# Side-chain substitutions in an antibody Fv directed at an S1 RNA binding family protein

The target was an S1 RNA binding family protein from *Amycolatopsis thermoflava*, possibly a single domain of it. Its site combined helices, a loop and a strand. All structures and binding effects described here were computed, not measured in the laboratory.

Target sequence: MSQYQVSQAVWRDFLAQHADGGVIAATVTRVLPFGALVELPPGVPGLLSRPAWTAEAEAGERVEVRIASLDVENRRVSVVPA

Starting Fv: VH: EVQLQQSGPELVKPGASVKMSCKASGYTPDLLVSHWVKQKPGQGLEWIGYIILGVDVTKYNEKFKGKATLTSDKSSSTAYMELSSLTSEDSAVYYCARGINLEYWGQGTLVTVSA VL: DIVMTQSPATLSVTPGDRVSLSCRASQSVGKDFHWYRQKSHESPRLLIKYANQLLSGIPSRFSGSGSGSDFTLSINSVEPEDVGVYYCQNSGVNPRTFGSGTKLEIK

On the target, Arg12, Leu15, Ala16 and Val72 were helical, Ala19 to Val23 lay in the loop, and Arg66 to Leu70 belonged to the strand. Numbering ran sequentially along each chain, not by an antibody scheme. Each trial modified the running best, initially the starting Fv.

## Trial 1: heavy-chain p.Val55Ile and light-chain p.Lys31Arg

These substitutions left a much weaker predicted binder. Heavy-chain Val55, in CDR-H2, had hydrogen-bonded through its backbone to target Arg12, while light-chain Lys31, in CDR-L1, had only grazed target Arg66. Both changes were conservative, yet the variant could not be placed reliably on the target, and the contacts offered no explanation.

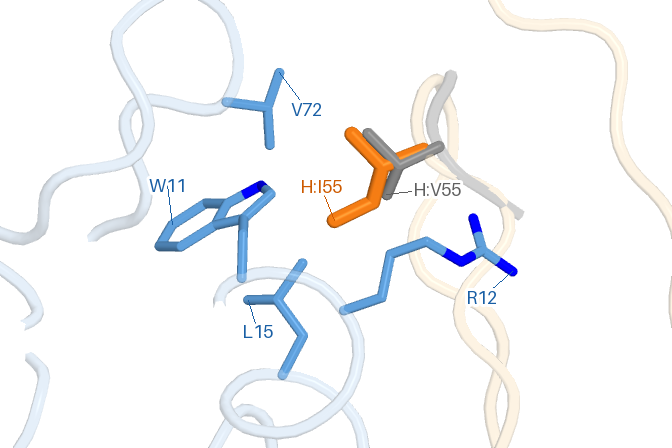
Heavy-chain p.Val55Ile overlaid on the earlier pose, with the old side chain gray, the new one orange, and target Trp11, Arg12, Leu15 and Val72 blue. Here and below, any dashes link polar atoms that lie close in one sampled model; the text goes by what most predictions agree on, which may be fewer bonds.

## Trial 2: heavy-chain p.Val55Asn and light-chain p.Lys31Phe

This variant led to a large loss of predicted affinity. It placed a polar amide beside target Arg12 and an aromatic ring near target Arg66. Again no dependable pose emerged, and neither substitution could be blamed individually.

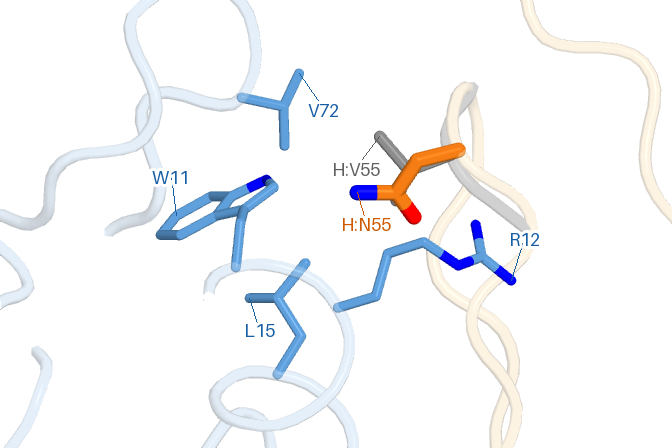
Heavy-chain p.Val55Asn overlaid on the earlier pose, near target Arg12, Leu15 and Val72.

## Trial 3: heavy-chain p.Ile100Gln

The variant's predicted affinity sank below that of the running best. In CDR-H3, isoleucine had packed against target Asp20 and Ile67. Glutamine lay against target Asp20 and Gly21 and hydrogen-bonded to the Ile67 backbone. That bond apparently did not repay the lost nonpolar packing.

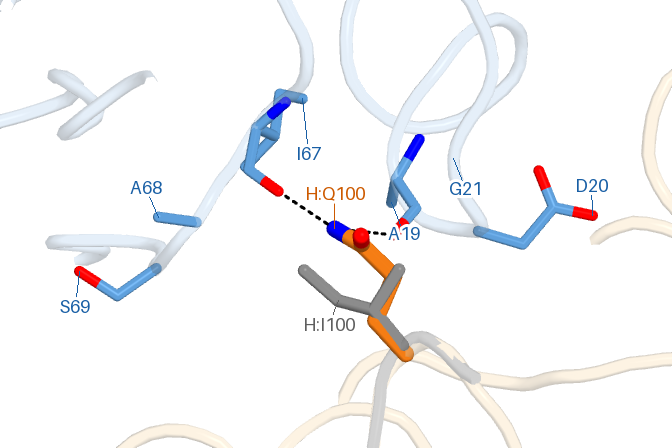
Heavy-chain p.Ile100Gln near target Asp20, Gly21 and Ile67.

## Trial 4: heavy-chain p.Ile52Met and p.Val55Tyr

This variant was predicted to be far less able to bind. Heavy-chain Ile52 had rested on target Leu15, Ala19 and Leu70, and Val55 had bonded to target Arg12. The longer methionine and bulkier tyrosine may have crowded CDR-H2, although the pose was too uncertain to confirm this.

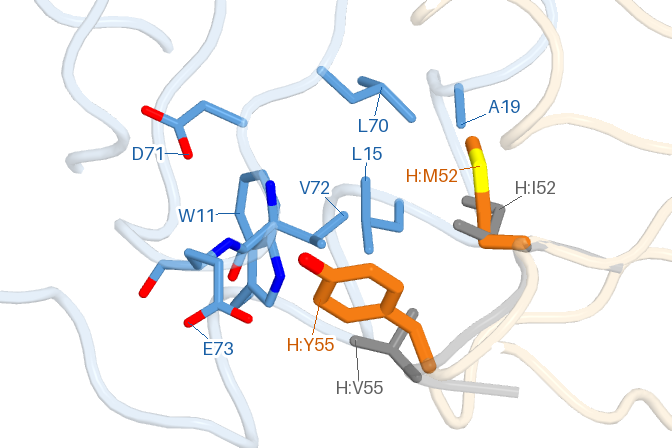
Heavy-chain p.Ile52Met and p.Val55Tyr overlaid on the earlier pose, near target Leu15, Ala19, Leu70 and Val72.

## Trial 5: heavy-chain p.Ile100Leu

This substitution left a weaker predicted binder. Leucine kept the packing on target Ile67 but lost that on Asp20, while light-chain Asp32 gained contact with target Gly22. Because the two side chains are isomers, shape seemed to matter here as well as hydrophobicity.

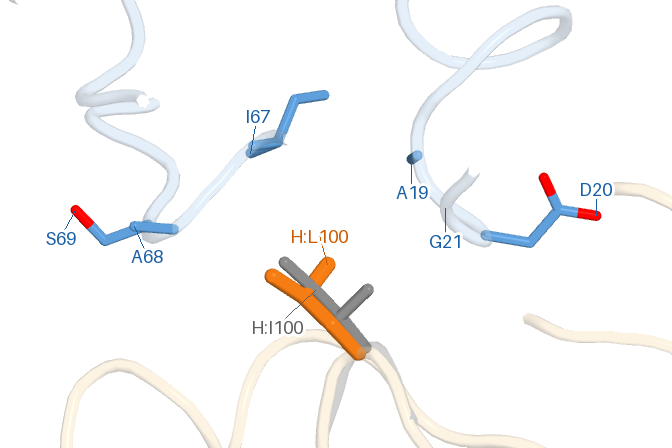
Heavy-chain p.Ile100Leu near target Asp20 and Ile67.

## Trial 6: heavy-chain p.Tyr50Phe

This variant brought a gain in predicted affinity and became the running best. The CDR-H2 tyrosine had packed on target Ala19 and Asp20 and hydrogen-bonded to the backbone of Leu15 and Ala16. Phenylalanine retained only the packing. The ring was presumably the useful part, since a hydroxyl must give up water to bond at an interface and may gain little overall.

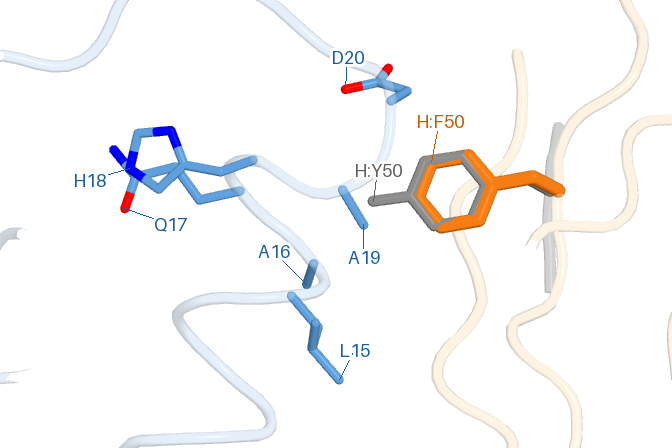
Heavy-chain p.Tyr50Phe near target Leu15, Ala16, Ala19 and Asp20.

## Trial 7: heavy-chain p.Asp30Asn and light-chain p.Tyr50Ile

Predicted affinity rose above that of the running best, and both substitutions were carried forward. Heavy-chain Asp30, in CDR-H1, had made no persistent contact. Asparagine hydrogen-bonded to the backbone of target Ala68 and Leu70 and packed on Ser69, plausibly because its amide, unlike a carboxylate, can donate to backbone carbonyls. In CDR-L2, isoleucine lay against target Arg66 as tyrosine had, while heavy-chain Ile52 lost contact with target Leu70. The credit could not be divided between the substitutions.

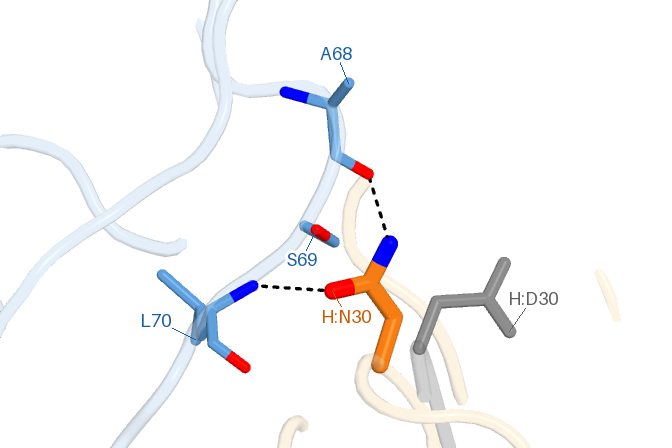
Heavy-chain p.Asp30Asn beside target Ala68, Ser69 and Leu70.

## Trial 8: heavy-chain p.Ile52Gln and p.Lys59Tyr

This variant was expected to be much less able to bind. Heavy-chain Ile52 had packed on target Ala19, and Lys59, also in CDR-H2, had formed a salt bridge with target Asp20. No reliable pose was found. Adding polarity against a nonpolar surface and removing the positive charge were both plausible causes.

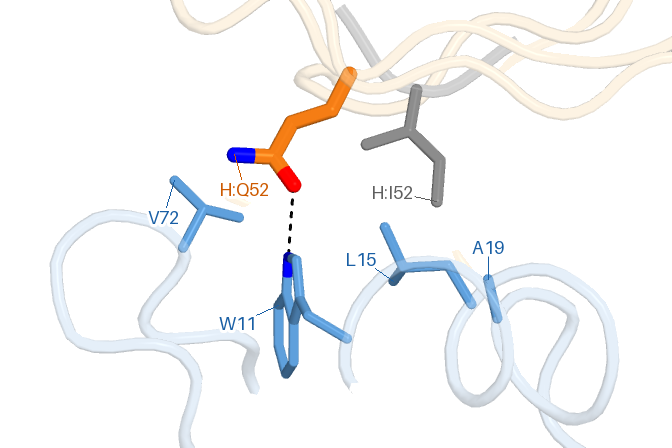
Heavy-chain p.Ile52Gln near target Leu15, Ala19 and Val72.

## Trial 9: heavy-chain p.Phe50Tyr and light-chain p.Ile50Tyr

Restoring both tyrosines left a much weaker predicted binder. The heavy-chain ring still packed on target Ala19 and Asp20 and regained a hydrogen bond to the Leu15 backbone. The light-chain tyrosine, like isoleucine, lay against target Arg66. The contacts therefore did not explain the loss.

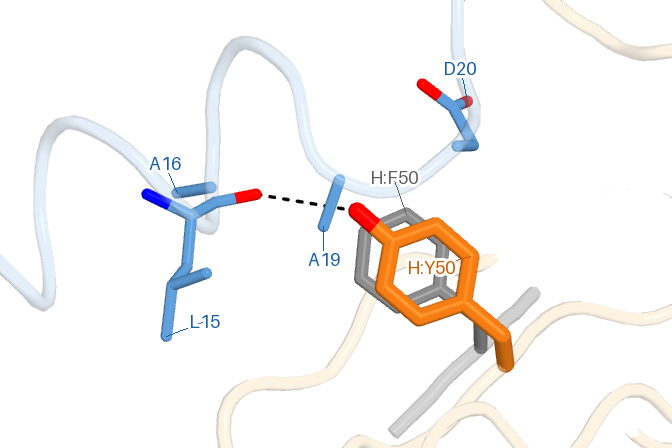
Heavy-chain p.Phe50Tyr near target Leu15, Ala16, Ala19 and Asp20.

## Trial 10: heavy-chain p.Leu32Asn and p.Ile52Val

This pair produced a gain in predicted affinity and entered the running best. Heavy-chain Leu32, in CDR-H1, had packed on target Val72, whereas asparagine only brushed Leu70 and Val72. At heavy-chain position 52, valine packed on target Leu15 where isoleucine had met Ala19. Less bulk may have let the loops settle better, but neither substitution was tested alone.

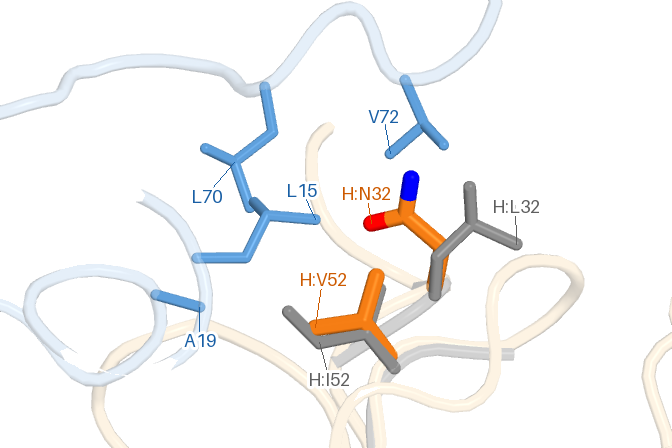
Heavy-chain p.Leu32Asn and p.Ile52Val near target Leu15, Ala19, Leu70 and Val72.

## Trial 11: heavy-chain p.Asn30Asp and light-chain p.Ile50Tyr

Predicted affinity fell below that of the running best. The heavy-chain aspartate lost the hydrogen bonds to the backbone of target Ala68 and Leu70, retaining only marginal contact with Ala68 and Ser69. Heavy-chain Asn32 now bonded to the target Leu70 backbone and packed on Val72, and light-chain position 50 still lay against target Arg66. The result was consistent with a preference for an amide at heavy-chain position 30, although the tyrosine may also have contributed.

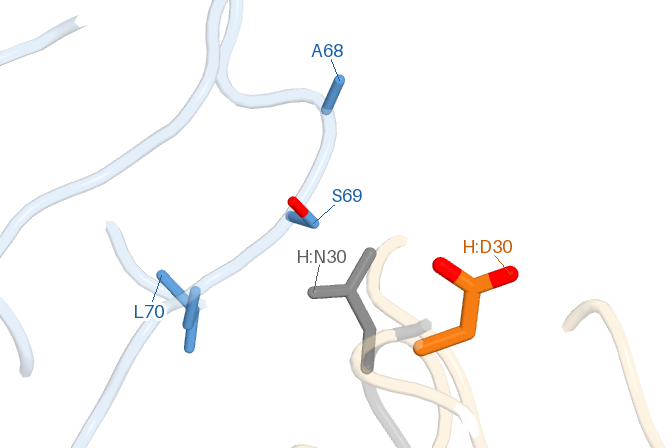
Heavy-chain p.Asn30Asp beside target Ala68, Ser69 and Leu70.

## Trial 12: heavy-chain p.Phe50Tyr

This variant was predicted to be about as able to bind as the running best, which kept its phenylalanine. Tyrosine preserved the packing on target Ala19 and Asp20 and restored hydrogen bonds to the backbone of Leu15 and Ala16, without evident benefit. The earlier advantage of phenylalanine thus seemed to depend on its surroundings. This also cast suspicion on the light-chain tyrosine in trial 9, though the background had since changed.

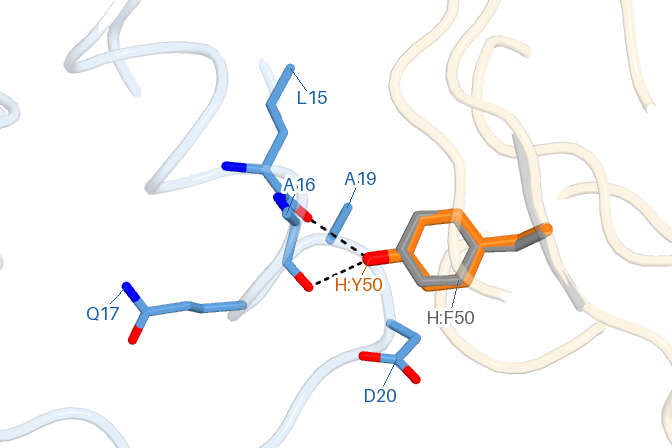
Heavy-chain p.Phe50Tyr near target Leu15, Ala16, Gln17, Ala19 and Asp20.

## Trial 13: heavy-chain p.Phe50Ile and p.Val57Asp

These substitutions left a far weaker predicted binder. Heavy-chain Phe50 had covered target Ala19 and Asp20, and Val57, in CDR-H2, had packed on target Arg12, Leu15 and Ala16. The variant had no well-defined pose. Losing the ring or pressing a charge against the helix could each have been responsible.

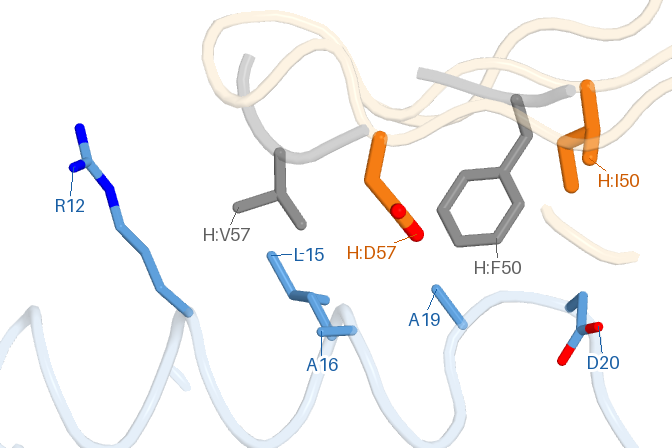
Heavy-chain p.Phe50Ile and p.Val57Asp near target Arg12, Leu15, Ala16, Ala19 and Asp20.

## Trial 14: heavy-chain p.Val57Arg and p.Lys59Asn

This variant showed a large loss of predicted affinity. Arginine kept the valine's packing on target Arg12, Leu15 and Ala16 and added a hydrogen bond to the Arg12 backbone. Lysine had bonded to the target Ala16 backbone and paired with Asp20, whereas asparagine merely grazed Ala16. Heavy-chain Asn32 took over the bond to target Leu70 from Asn30, and heavy-chain Val55 gained packing on target Arg12 and Leu15. The lost salt bridge was a likely cause, although placing arginine beside a target arginine may also have been costly.

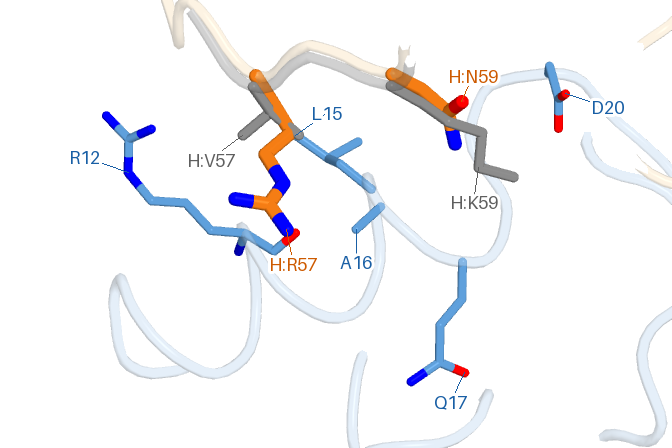
Heavy-chain p.Val57Arg and p.Lys59Asn near target Arg12, Leu15, Ala16 and Asp20.

## Trial 15: heavy-chain p.His35Phe and p.Ile100Leu

Predicted affinity dropped below that of the running best. In CDR-H1, phenylalanine packed on target Asp20, which histidine had scarcely reached. Leucine kept contact with target Ile67 and gained Leu70, but again lost Asp20. Its isolated effect in trial 5 suggested that it contributed to the decline, while the role of phenylalanine remained unresolved.

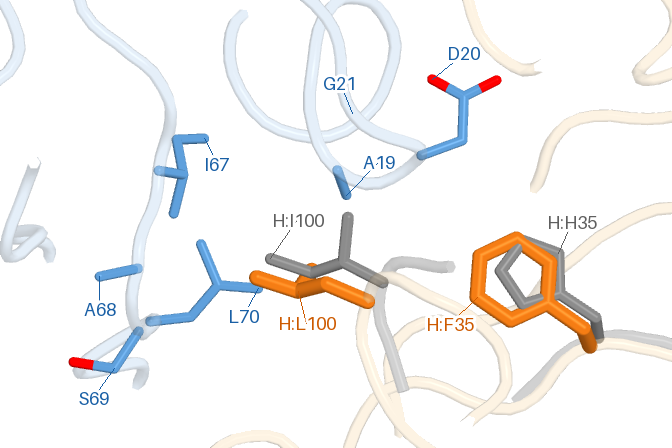
Heavy-chain p.His35Phe and p.Ile100Leu near target Asp20, Ile67 and Leu70.

## The resulting design

The best design overall came from trial 10. It carried heavy-chain p.Asp30Asn, p.Leu32Asn, p.Tyr50Phe and p.Ile52Val with light-chain p.Tyr50Ile. Its interface was modelled with confidence, and it was predicted to bind far better than the starting Fv.

Final Fv: VH: EVQLQQSGPELVKPGASVKMSCKASGYTPNLNVSHWVKQKPGQGLEWIGFIVLGVDVTKYNEKFKGKATLTSDKSSSTAYMELSSLTSEDSAVYYCARGINLEYWGQGTLVTVSA VL: DIVMTQSPATLSVTPGDRVSLSCRASQSVGKDFHWYRQKSHESPRLLIKIANQLLSGIPSRFSGSGSGSDFTLSINSVEPEDVGVYYCQNSGVNPRTFGSGTKLEIK

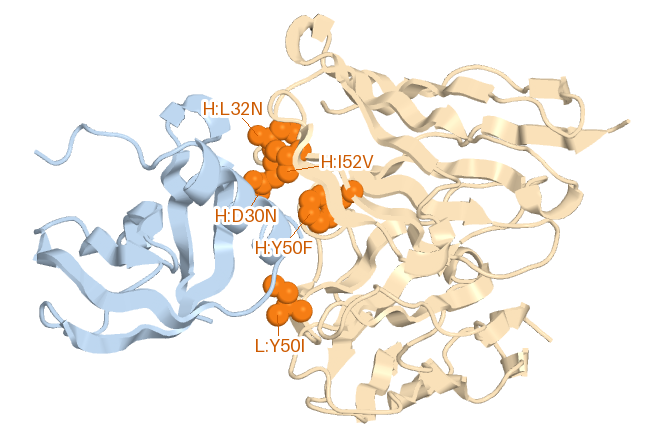
The whole final complex, with the target pale blue, the binder pale orange and the side chains differing from the start as orange spheres.

## What the predictions favored for this target

The predictions favored positive charge around target Asp20, supplied by heavy-chain Lys59 and light-chain Arg96, and an opposing acid at target Arg66, supplied by light-chain Asp32. The two light-chain residues were never varied, so their importance was inferred from contacts alone.

Between the target's loop and strand, heavy-chain position 100 was best served by isoleucine. Heavy-chain position 50 suited an aromatic ring over target Ala19 and Asp20, with no need for a hydroxyl. Compact valines at heavy-chain positions 52, 55 and 57 met the helical surfaces, and a neutral amide at heavy-chain position 30 engaged the strand backbone. Heavy-chain Asn32 and light-chain Ile50 also belonged to the favored combination, but all of these latter preferences rested on paired substitutions.

The predictions argued against glutamine or leucine at heavy-chain position 100 and, less certainly, against removing heavy-chain Lys59, restoring light-chain Tyr50, or replacing the CDR-H2 valines with bulky, polar or charged residues. Additional hydrogen bonds did not by themselves improve predicted binding.